# Remodelling a nanobody interface against Arabidopsis TCHQD

The target was the glutathione S-transferase TCHQD of Arabidopsis thaliana: MQLYHHPYSIDSQRVRLALEEKGIDYTSYHVNPITGKHMDPSFFRMNPNAKLPVFRNGSHIILDTIEIIEYLERIAEVSSGIEDATFNREVVEWMRKIREWESKLFTLAHIPDNRRLYVSKFLRMVVIARMAESPDLASAYHRKLREAYDTEDKLKDPGALRRSKDHLLRLLDEVETKLEGTTYLAGNEFSMADVMLIPVLARLSLLDLEEEYISSRKNLAEYWALVRRRPSYKKVIGRYFNGWRKYATLVKTWMFVRVRSLLRKY

The starting binder was a nanobody (VHH): QVQLQESGGGLVQPGGSLRLSCAASGFTFSSYAMSWVRQAPGEGREWVSSISGRGGSTYYADSVKGRFTIARDNVKNTLYLLMDSLKSDDTAVYYCARDYRYSGSYDEYFDYWGQGTQVTVSS

Structure prediction before any mutation:
Amino acid sequence: MQLYHHPYSIDSQRVRLALEEKGIDYTSYHVNPITGKHMDPSFFRMNPNAKLPVFRNGSHIILDTIEIIEYLERIAEVSSGIEDATFNREVVEWMRKIREWESKLFTLAHIPDNRRLYVSKFLRMVVIARMAESPDLASAYHRKLREAYDTEDKLKDPGALRRSKDHLLRLLDEVETKLEGTTYLAGNEFSMADVMLIPVLARLSLLDLEEEYISSRKNLAEYWALVRRRPSYKKVIGRYFNGWRKYATLVKTWMFVRVRSLLRKY
Amino acid sequence: QVQLQESGGGLVQPGGSLRLSCAASGFTFSSYAMSWVRQAPGEGREWVSSISGRGGSTYYADSVKGRFTIARDNVKNTLYLLMDSLKSDDTAVYYCARDYRYSGSYDEYFDYWGQGTQVTVSS
């Protein structure tokens, strides 16, 4: 089993948490979306949406995060005879509800404008270069270019940013209420609903927003402390949030983007 | 328990307007994408329009684009379809549906449906 992902991608973290919690072995391939590597023609043919993660088991390619998790539930069920928790309606309803929050717009709104616009310009130039190189993929690359402009337009719209924040606040209030009665999101046992939520909380921690969004909510704060003790969290998220790994990733990414831009080699 | 109840259907002249409503209960309304689906007599179901949980994204079938407007009120837990410039081809039972797996592909991944409301455009 192969996973193409990035350690700081929310959906990548969701799939990796599911893999680790189920004890499923996989081969990890890092693809940094800020460098435009996910737009390389070979990767793009396998994944025309250029989204992370990409899961592969032999000839079977799965691109949707929830579909990947459901597939992993089936594999674990066949291997162990454990009931498939993904078919639990409450788990699926939480997974879907949590997926609807747009982390990209929220994350980009917390990055300085000049840094954000520099990376956005770089990625658009990469897409334009790939369109010229691979005419058979041109329509898919054009869709990605349009998505990049739409994101820039949303970042200029204060209403879109406010709606993204309001959506997150309501989601966390619902989680807070649910955790009054249960240890985990969909009951007293860890489930794939928790796998969907934990990377959202980790993103808030990465952006230095824990006090505003997590610590202000008693049950959520206790939950956050609990789930960070899990071996899966430490392996998938915790080891990449230490200052040295985070710093090294930022330096490598920035150098790549700057060198490619100066050389005009996209 | 999830419940969806449509209202606002009726008989209207061609070129007229109707506003459909769907009252939702039993779930966190703002967390789900919602859709309108219609079924003409003797026809299969046809997707009409979808709206994201927060209302930021709207989608329309080509047959209704520019004439219909989907909206939602997350305070009142109500989904709306404003239908303008109605044609005889719009005659159908209109269903409110909750999207189970919103993908943007217009697949009908709907787990709960309303009872439907009849819209008749009489020429």
């Amino acid at each position: 089993m192969q996973l193409y992902h990035h350690p700081y991608s929310i959906d990548s973290q969701r799939v990796r948490l599911a893999l680790e919690e189920k004890g499923i072995d996989y081969t990890s391939y890092h693809v940094n979306p800020i460098t435009g590597k996910h737009m390389d023609p070979s990767f793009f043919r396998m994944n025309p949406n250029a989204k992370l993660p990409v899961f592969r088991n032999g000839s079977h390619i799965i691109l949707d995060t929830i579909e990947i998790i459901e597939y992993l539930e089936r594999i674990a069920e066949v291997s162990s005879g454990i009931e498939d928790a993904t078919f639990n309606r409450e788990v699926v309803e939480w997974m879907r509800k949590i997926r609807e929050w747009e982390s990209k717009l929220f994350t980009l709104a917390h990055i300085p404008d000049n840094r954000r616009l520099y990376v956005s310009k770089f990625l658009r130039m990469v897409v334009i270069a790939r369109m010229a190189e691979s005419p058979d993929l041109a329509s898919a690359y054009h869709r990605k270019l349009r998505e990049a402009y739409d994101t820039e337009d949303k970042l200029k719209d204060p209403g879109a940013l406010r709606r993204s924040k309001d959506h997150l606040l309501r989601l966390l209030d619902e989680v807070e209420t649910k955790l009054e009665g249960t240890t985990y999101l969909a009951g007293n046992e860890f489930s794939m609903a928790d796998v969907m939520l934990i990377p959202v909380l980790a993103r808030l921690s990465l952006l230095d927003l824990e006090e505003e969004y997590i610590s202000s909510r008693k049950n959520l704060a206790e939950y956050w402390a609990l789930v960070r003790r899990r071996p899966s969290y430490k392996k998938v998220i915790g080891r990449y949030f230490n200052g040295w790994r985070k710093y090294a990733t930022l330096v490598k990414t920035w150098m790549f983007v700057r060198v490619r831009s100066l050389l005009r080699k996209y | 328990q999830v419940q969806l109840q449509e209202s606002g259907g009726g008989l209207v002249q061609p070129g007229g307007s109707l506003r459909l409503s769907c009252a939702a209960s039993g779930f966190t309304f703002s967390s789900y994408a919602m859709s309108w689906v219609r079924q003409a007599p003797g026809e299969g179901r046809e997707w009409v329009s979808s709206i994201s949980g927060r209302g930021g994204s709207t989608y329309y079938a080509d047959s209704v684009k520019g004439r219909f407007t989907i909206a939602r009120d997350n305070v009142k837990n109500t989904l709306y379809l404003l239908m303008d410039s109605l044609k005889s081809d719009d005659t159908a039972v209109y269903y409110c549906a909750r999207d189970y797996r919103y993908s943007g592909s217009y697949d009908e991944y709907f787990d709960y449906w309303g009872q439907g409301t009849q819209v008749t455009v009489s020429s």

The site on TCHQD was mostly helical. It combined acidic residues (Asp64, Glu67, Glu70, Glu73, Glu77) and arginines (Arg74, Arg89, Arg96, Arg99) with hydrophobic surface from Ile66, Tyr71, Phe87 and Val92.

All structures and binding effects were computed, not measured. Numbering is sequential along each chain and follows no antibody scheme. Each candidate was made from, and compared with, the incumbent, the best design so far. The first incumbent was the starting nanobody, which could not be placed reliably on the target.

## 1. R54E, R98H and Y102E

Combining R54E in CDR2 with R98H and Y102E in CDR3 left predicted binding equally poor. The more acidic loops still had no dependable placement, and the swaps were dropped.

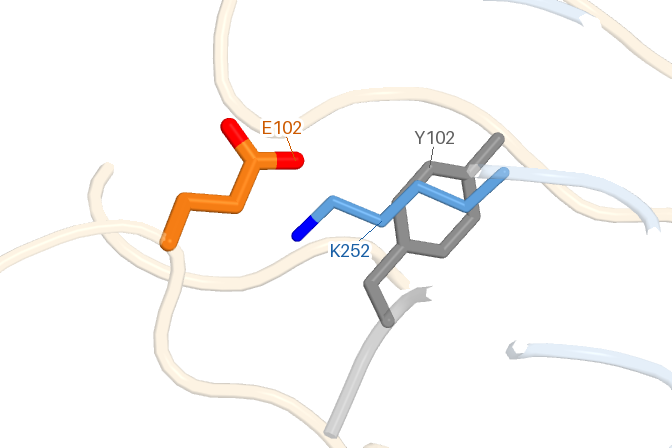
Y102E near target Lys252, with the old binder overlaid on the new pose (old side chain gray, new orange, target residues blue). These views use one predicted model apiece and draw its polar contacts as dashes; some don't hold up in repeat predictions, and the text doesn't count them.

## 2. R54S and Y102W

R54S with Y102W made no difference to predicted binding. Shortening one side chain and enlarging the other yielded no credible interface to interpret, so the starting design remained.

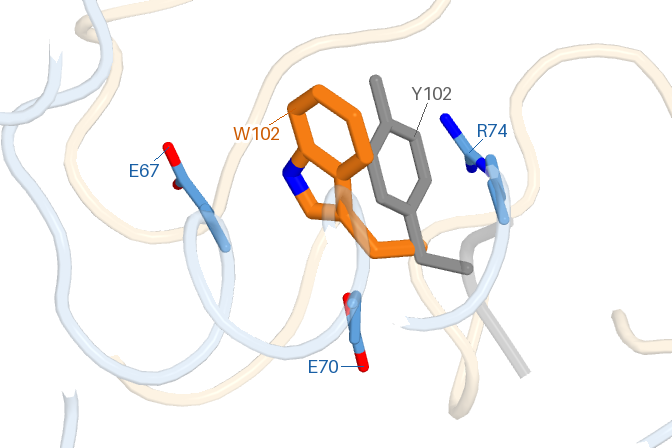
Y102W near target Glu67, Glu70 and Arg74, with the old binder overlaid.

## 3. R54S and Y109W

Pairing R54S with Y109W also left predicted binding unchanged. The nanobody's position stayed uncertain, and neither swap was kept.

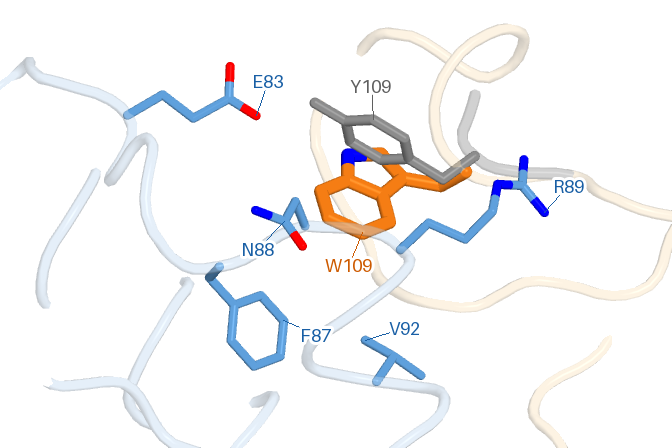
Y109W near target Phe87, Asn88 and Arg89, with the old binder overlaid.

## 4. R54S, S105Y and E108S

Together, R54S, S105Y and E108S were predicted to improve binding, and this candidate became the incumbent. A defined pose emerged in which binder Tyr105 lay against target Arg74, a common pairing of aromatic ring and arginine. Binder Ser54 grazed target Glu67, while Ser108 had no lasting contact. Their individual contributions could not be separated.

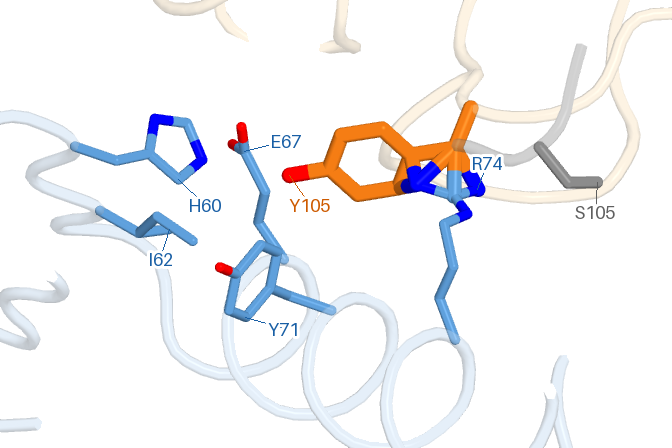
S105Y near target His60, Tyr71 and Arg74, with the old binder overlaid.

## 5. G53S, Y105W, D107K and S108P

With G53S, Y105W, D107K and S108P, predicted binding was much stronger, and all four were retained. Binder Ser53 hydrogen-bonded to target Glu67 through backbone and side chain, where glycine had made no stable contact, and neighbouring Ser54 added a backbone bond. Binder Trp105 covered target Tyr71 as well as Arg74, and the charge reversal at 107 created a salt bridge to target Asp84.

Binder Tyr102 also shifted from target Asp64 and Glu67 to Val92 and Arg96. The new proline had no steady partner, although it may have stiffened CDR3.

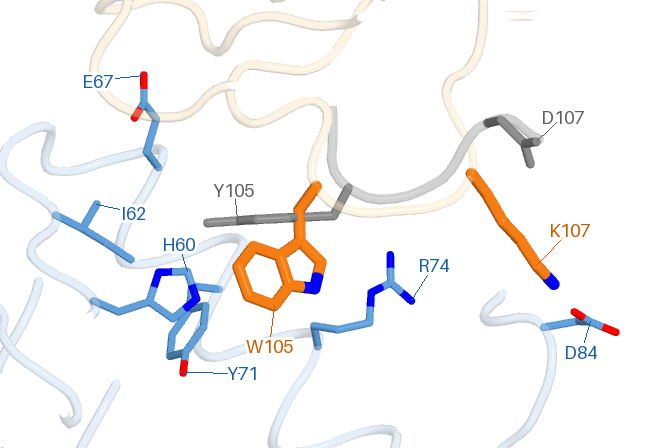
Y105W and D107K with target Tyr71, Arg74 and Asp84.

## 6. W105Y and Y112S

W105Y and Y112S were predicted to impair binding severely and were discarded. The reliable pose was lost altogether. Binder Trp105 had rested on target Tyr71 and Arg74, whereas binder Tyr112 had lain outside the interface. It may have supported the loop, but neither swap could be blamed individually.

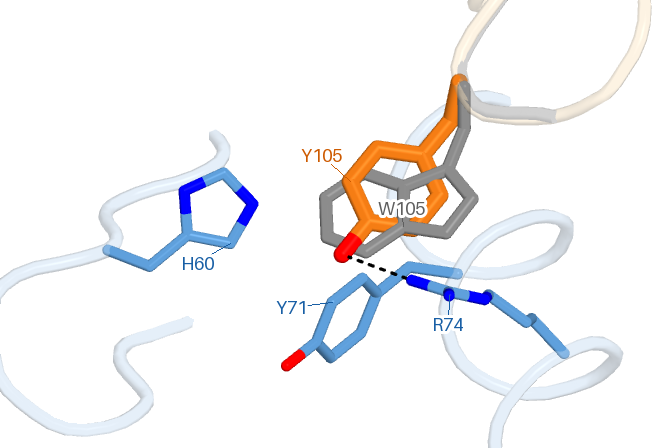
W105Y with target His60, Tyr71 and Arg74.

## 7. S54T

On its own, S54T left predicted binding about the same and was not adopted. Threonine preserved serine's hydrogen bonds to target Glu67 and, with its extra methyl group, added packing against Asp64 and Glu67. CDR3 gained contacts with target Phe87 and Glu77, but its Trp105 lost target Arg74. The added contacts thus brought no clear net benefit.

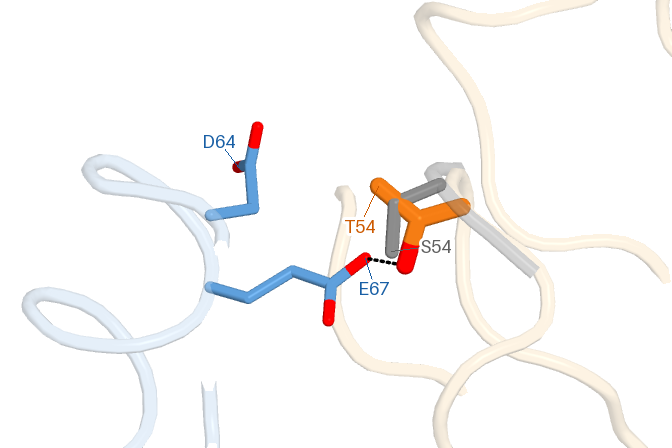
S54T beside target Asp64 and Glu67.

## 8. S54T, W105Y and Y109E

The candidate carrying S54T, W105Y and Y109E showed stronger predicted binding and replaced the incumbent. Binder Thr54 again met target Asp64 and Glu67, and binder Arg101 gained packing against target Glu70. Tyrosine at 105 still reached target Tyr71 and Arg74, so tryptophan was not essential there.

Binder Glu109 had no persistent contact, where tyrosine had brushed target Ala85. Since S54T alone had been neutral, the gain probably involved the other swaps, though the contacts did not show how.

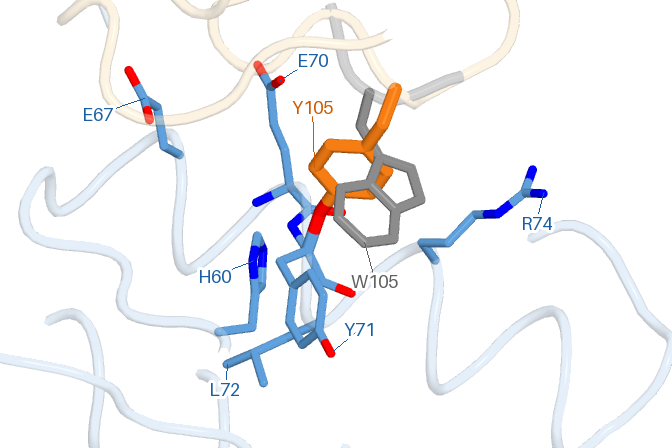
W105Y among target His60, Glu70, Tyr71 and Arg74.

## 9. T54S and G104N

Predicted binding weakened with T54S and G104N, so the incumbent stood. Binder Ser54 kept its hydrogen bonds to target Glu67 but lacked threonine's packing, and position 104 stayed out of contact. Despite gains elsewhere in CDR3, binder Tyr102 lost its backbone bond to target Glu70 and its contact with Val92, suggesting an unfavourable loop adjustment.

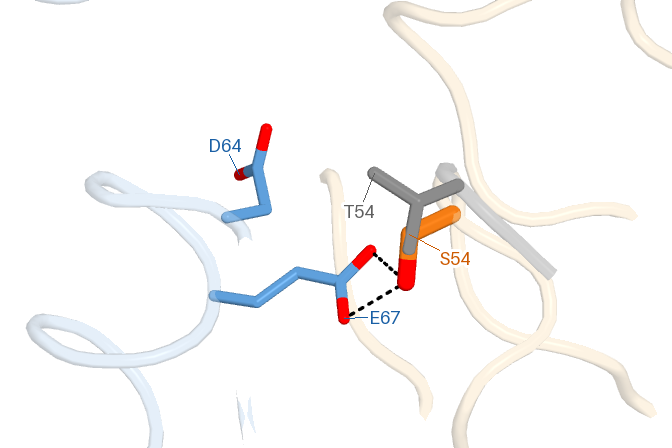
T54S beside target Asp64 and Glu67.

## 10. T54S, S57N and E109Y

T54S, S57N and E109Y were predicted to impair binding and were set aside. Binder Asn57 packed against target His60, which serine had only skimmed, and bonded to the backbone of Ile61. Those gains may have been outweighed by lost packing at 54 and a lost hydrogen bond from binder Tyr106 to target Glu77. Restored Tyr109 scarcely reached target Ala85.

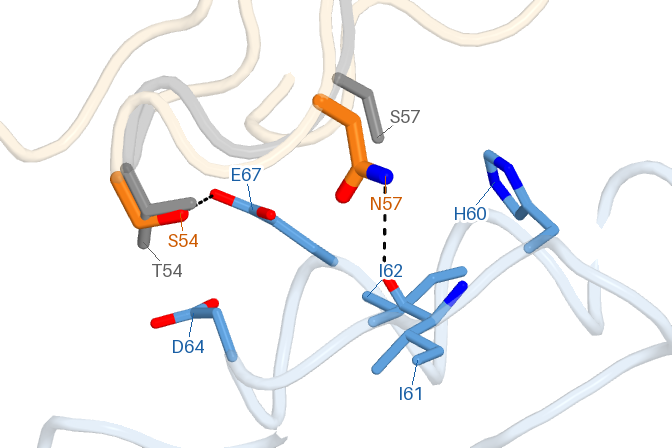
T54S and S57N with target His60, Ile61, Asp64 and Glu67.

## 11. T54S, S103T and E109Y

Introducing T54S, S103T and E109Y gave weaker predicted binding, and none was kept. Binder Thr103 maintained serine's bonds to target Glu70 and added packing against Glu67, but position 54 lost its packing and binder Tyr105 left target Tyr71. This candidate and the previous one shared T54S and E109Y, which cast suspicion on that pair, although position 109 made no stable contact here.

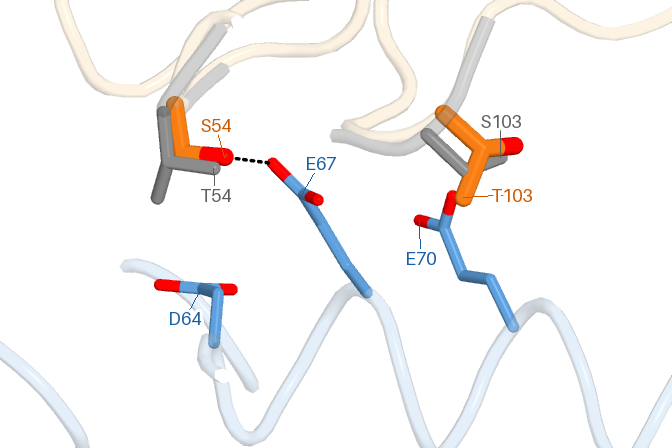
S103T and T54S with target Asp64, Glu67 and Glu70.

## 12. Y106W

Y106W had little effect on predicted binding, leaving the incumbent in place. Tyrosine had contacted target Arg74 and hydrogen-bonded to Glu77. The larger indole spread across target Glu73, Arg74, Asp84 and Phe87 without that bond, and binder Arg101 and Lys107 formed salt bridges to target Asp84. Binder Tyr105, however, lost its packing, perhaps cancelling the gains.

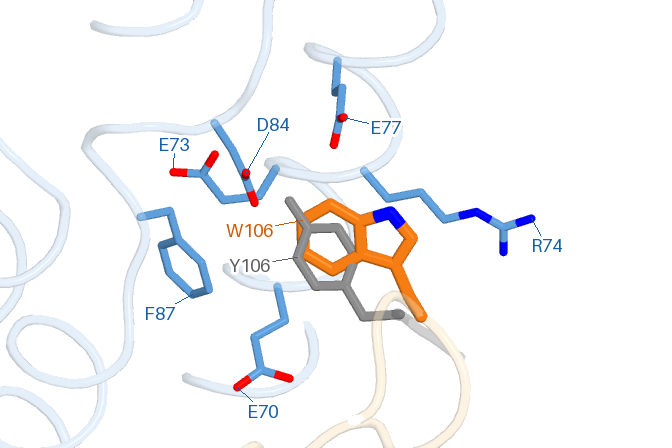
Y106W among target Glu73, Arg74, Glu77, Asp84 and Phe87.

## 13. Y100W

The single swap Y100W was predicted to improve binding and was carried forward. Tryptophan preserved tyrosine's packing against target Arg89 and Val92 and the backbone bond to Arg96, while extending to Asn88. The broader ring plausibly covered this patch better, even though binder Tyr105 lost contact with target Tyr71.

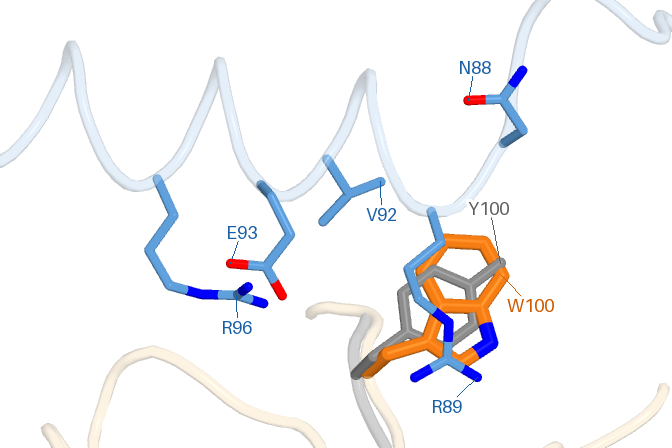
Y100W with target Asn88, Arg89, Val92 and Arg96.

## 14. T54R and S103Y

After T54R and S103Y, predicted binding was weaker, and both were rejected. Binder Arg54 gained a salt bridge to target Asp64 but brought its positive charge close to target Arg99. Binder Tyr103 reached target His60 and Tyr71, giving up serine's side-chain bond to Glu70. Binder Ser52 also lost its bond to target Glu67. Repulsion and disrupted hydrogen bonding were both plausible causes.

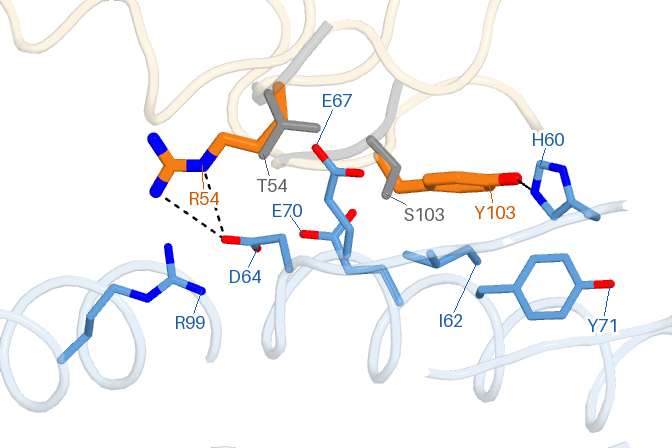
S103Y and T54R with target His60, Asp64, Glu70 and Arg99.

## 15. Y102F

Y102F, which removed only a hydroxyl, was predicted to impair binding, so tyrosine stayed. Phenylalanine retained the contacts with target Ile66, Val92 and Arg96 and added packing against Glu70 and Arg99, while binder Ser53 lost its backbone bond to target Glu67. The hydroxyl had no identified partner, but may have suited these charged surroundings better than a bare ring.

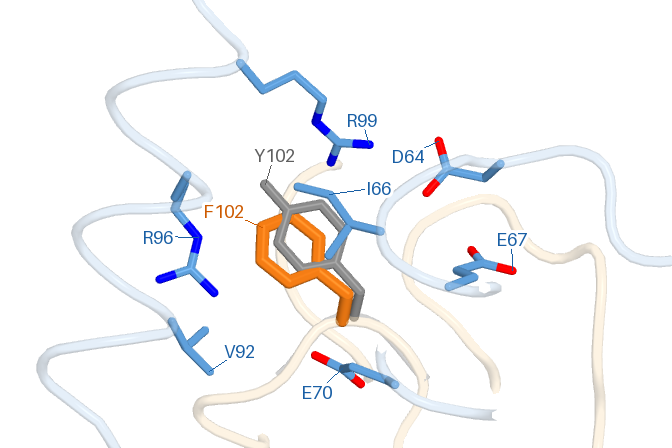
Y102F among target Ile66, Glu70, Val92, Arg96 and Arg99.

## 16. S35N, T54S and S57T

S35N, T54S and S57T made predicted binding slightly stronger, giving a new incumbent. Position 35 in CDR1 stayed off the target, position 54 lost packing but kept its hydrogen bonds, and position 57 exchanged a glancing contact with target His60 for one with Glu67. Binder Ser52 gained packing as Ser103 lost it. These shifts did not explain the small gain, but threonine at 54 was evidently dispensable here.

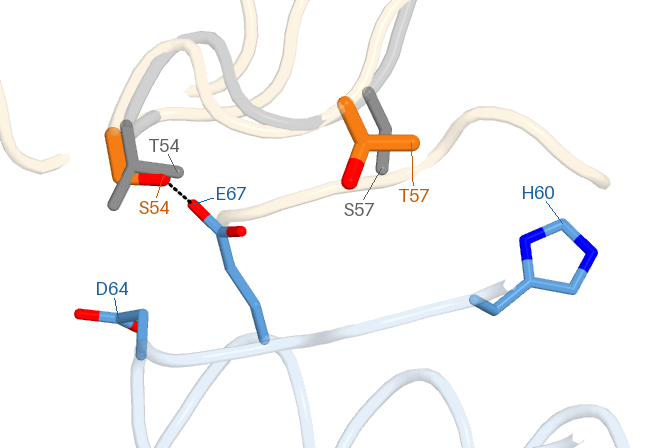
T54S and S57T with target His60, Asp64 and Glu67.

## 17. R98K, G104N, Y106W, K107R and Y112S

The combination of R98K, G104N, Y106W, K107R and Y112S was predicted to improve binding slightly and was accepted. Binder Lys98 avoided the close approach to target Arg89 that arginine had made, possibly easing repulsion. Where tyrosine had met only target Arg74, binder Trp106 also covered target Glu70, Glu73 and Phe87 and hydrogen-bonded to Glu77. Binder Tyr105 gained contacts with target His60 and Tyr71.

Against this, binder Arg107 lost lysine's salt bridges to target Glu77 and Glu83. Positions 104 and 112 made no steady contact, and Y112S proved tolerable in this setting.

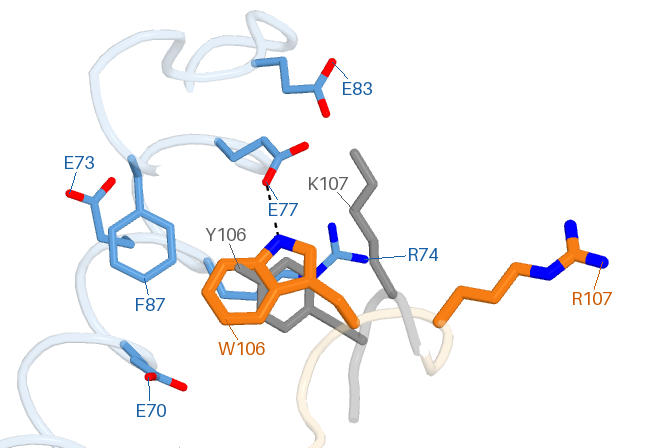
Y106W and K107R with target Glu73, Arg74, Glu77, Glu83 and Phe87.

## The resulting design and the preferences of the site

Candidate 17 was the best overall, with a confidently modelled interface and far stronger predicted binding than the start. Its sequence was: QVQLQESGGGLVQPGGSLRLSCAASGFTFSSYAMNWVRQAPGEGREWVSSISSSGGTTYYADSVKGRFTIARDNVKNTLYLLMDSLKSDDTAVYYCAKDWRYSNYWRPEFDSWGQGTQVTVSS

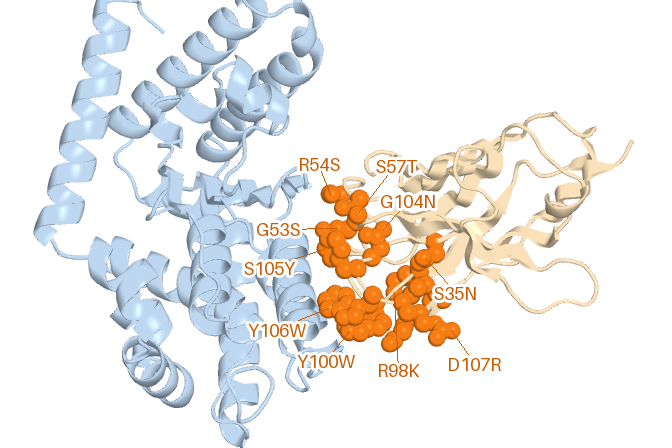
The final complex, with TCHQD pale blue, the nanobody pale orange and side chains differing from the start as orange spheres.

The predictions favoured small hydrogen-bonding residues against the target's glutamates: binder Ser52, Ser53 and Ser54 around target Glu67, and binder Ser103 at target Glu70. In CDR1, Ser31 and Tyr32 held target Arg96, while binder Glu109 ultimately formed a salt bridge with target Arg89.

Aromatic CDR3 residues supplied much of the packing. Single swaps supported tryptophan over tyrosine at 100 and tyrosine over phenylalanine at 102, both beside target Val92. Rings at 105 and 106 engaged target Arg74, with either tyrosine or tryptophan accommodated.

The predictions disfavoured removing the hydroxyl at 102, combining arginine at 54 with tyrosine at 103, and the candidates that paired T54S with E109Y. Extra contacts alone were a poor guide to predicted binding, because gains at one position often came with losses at another.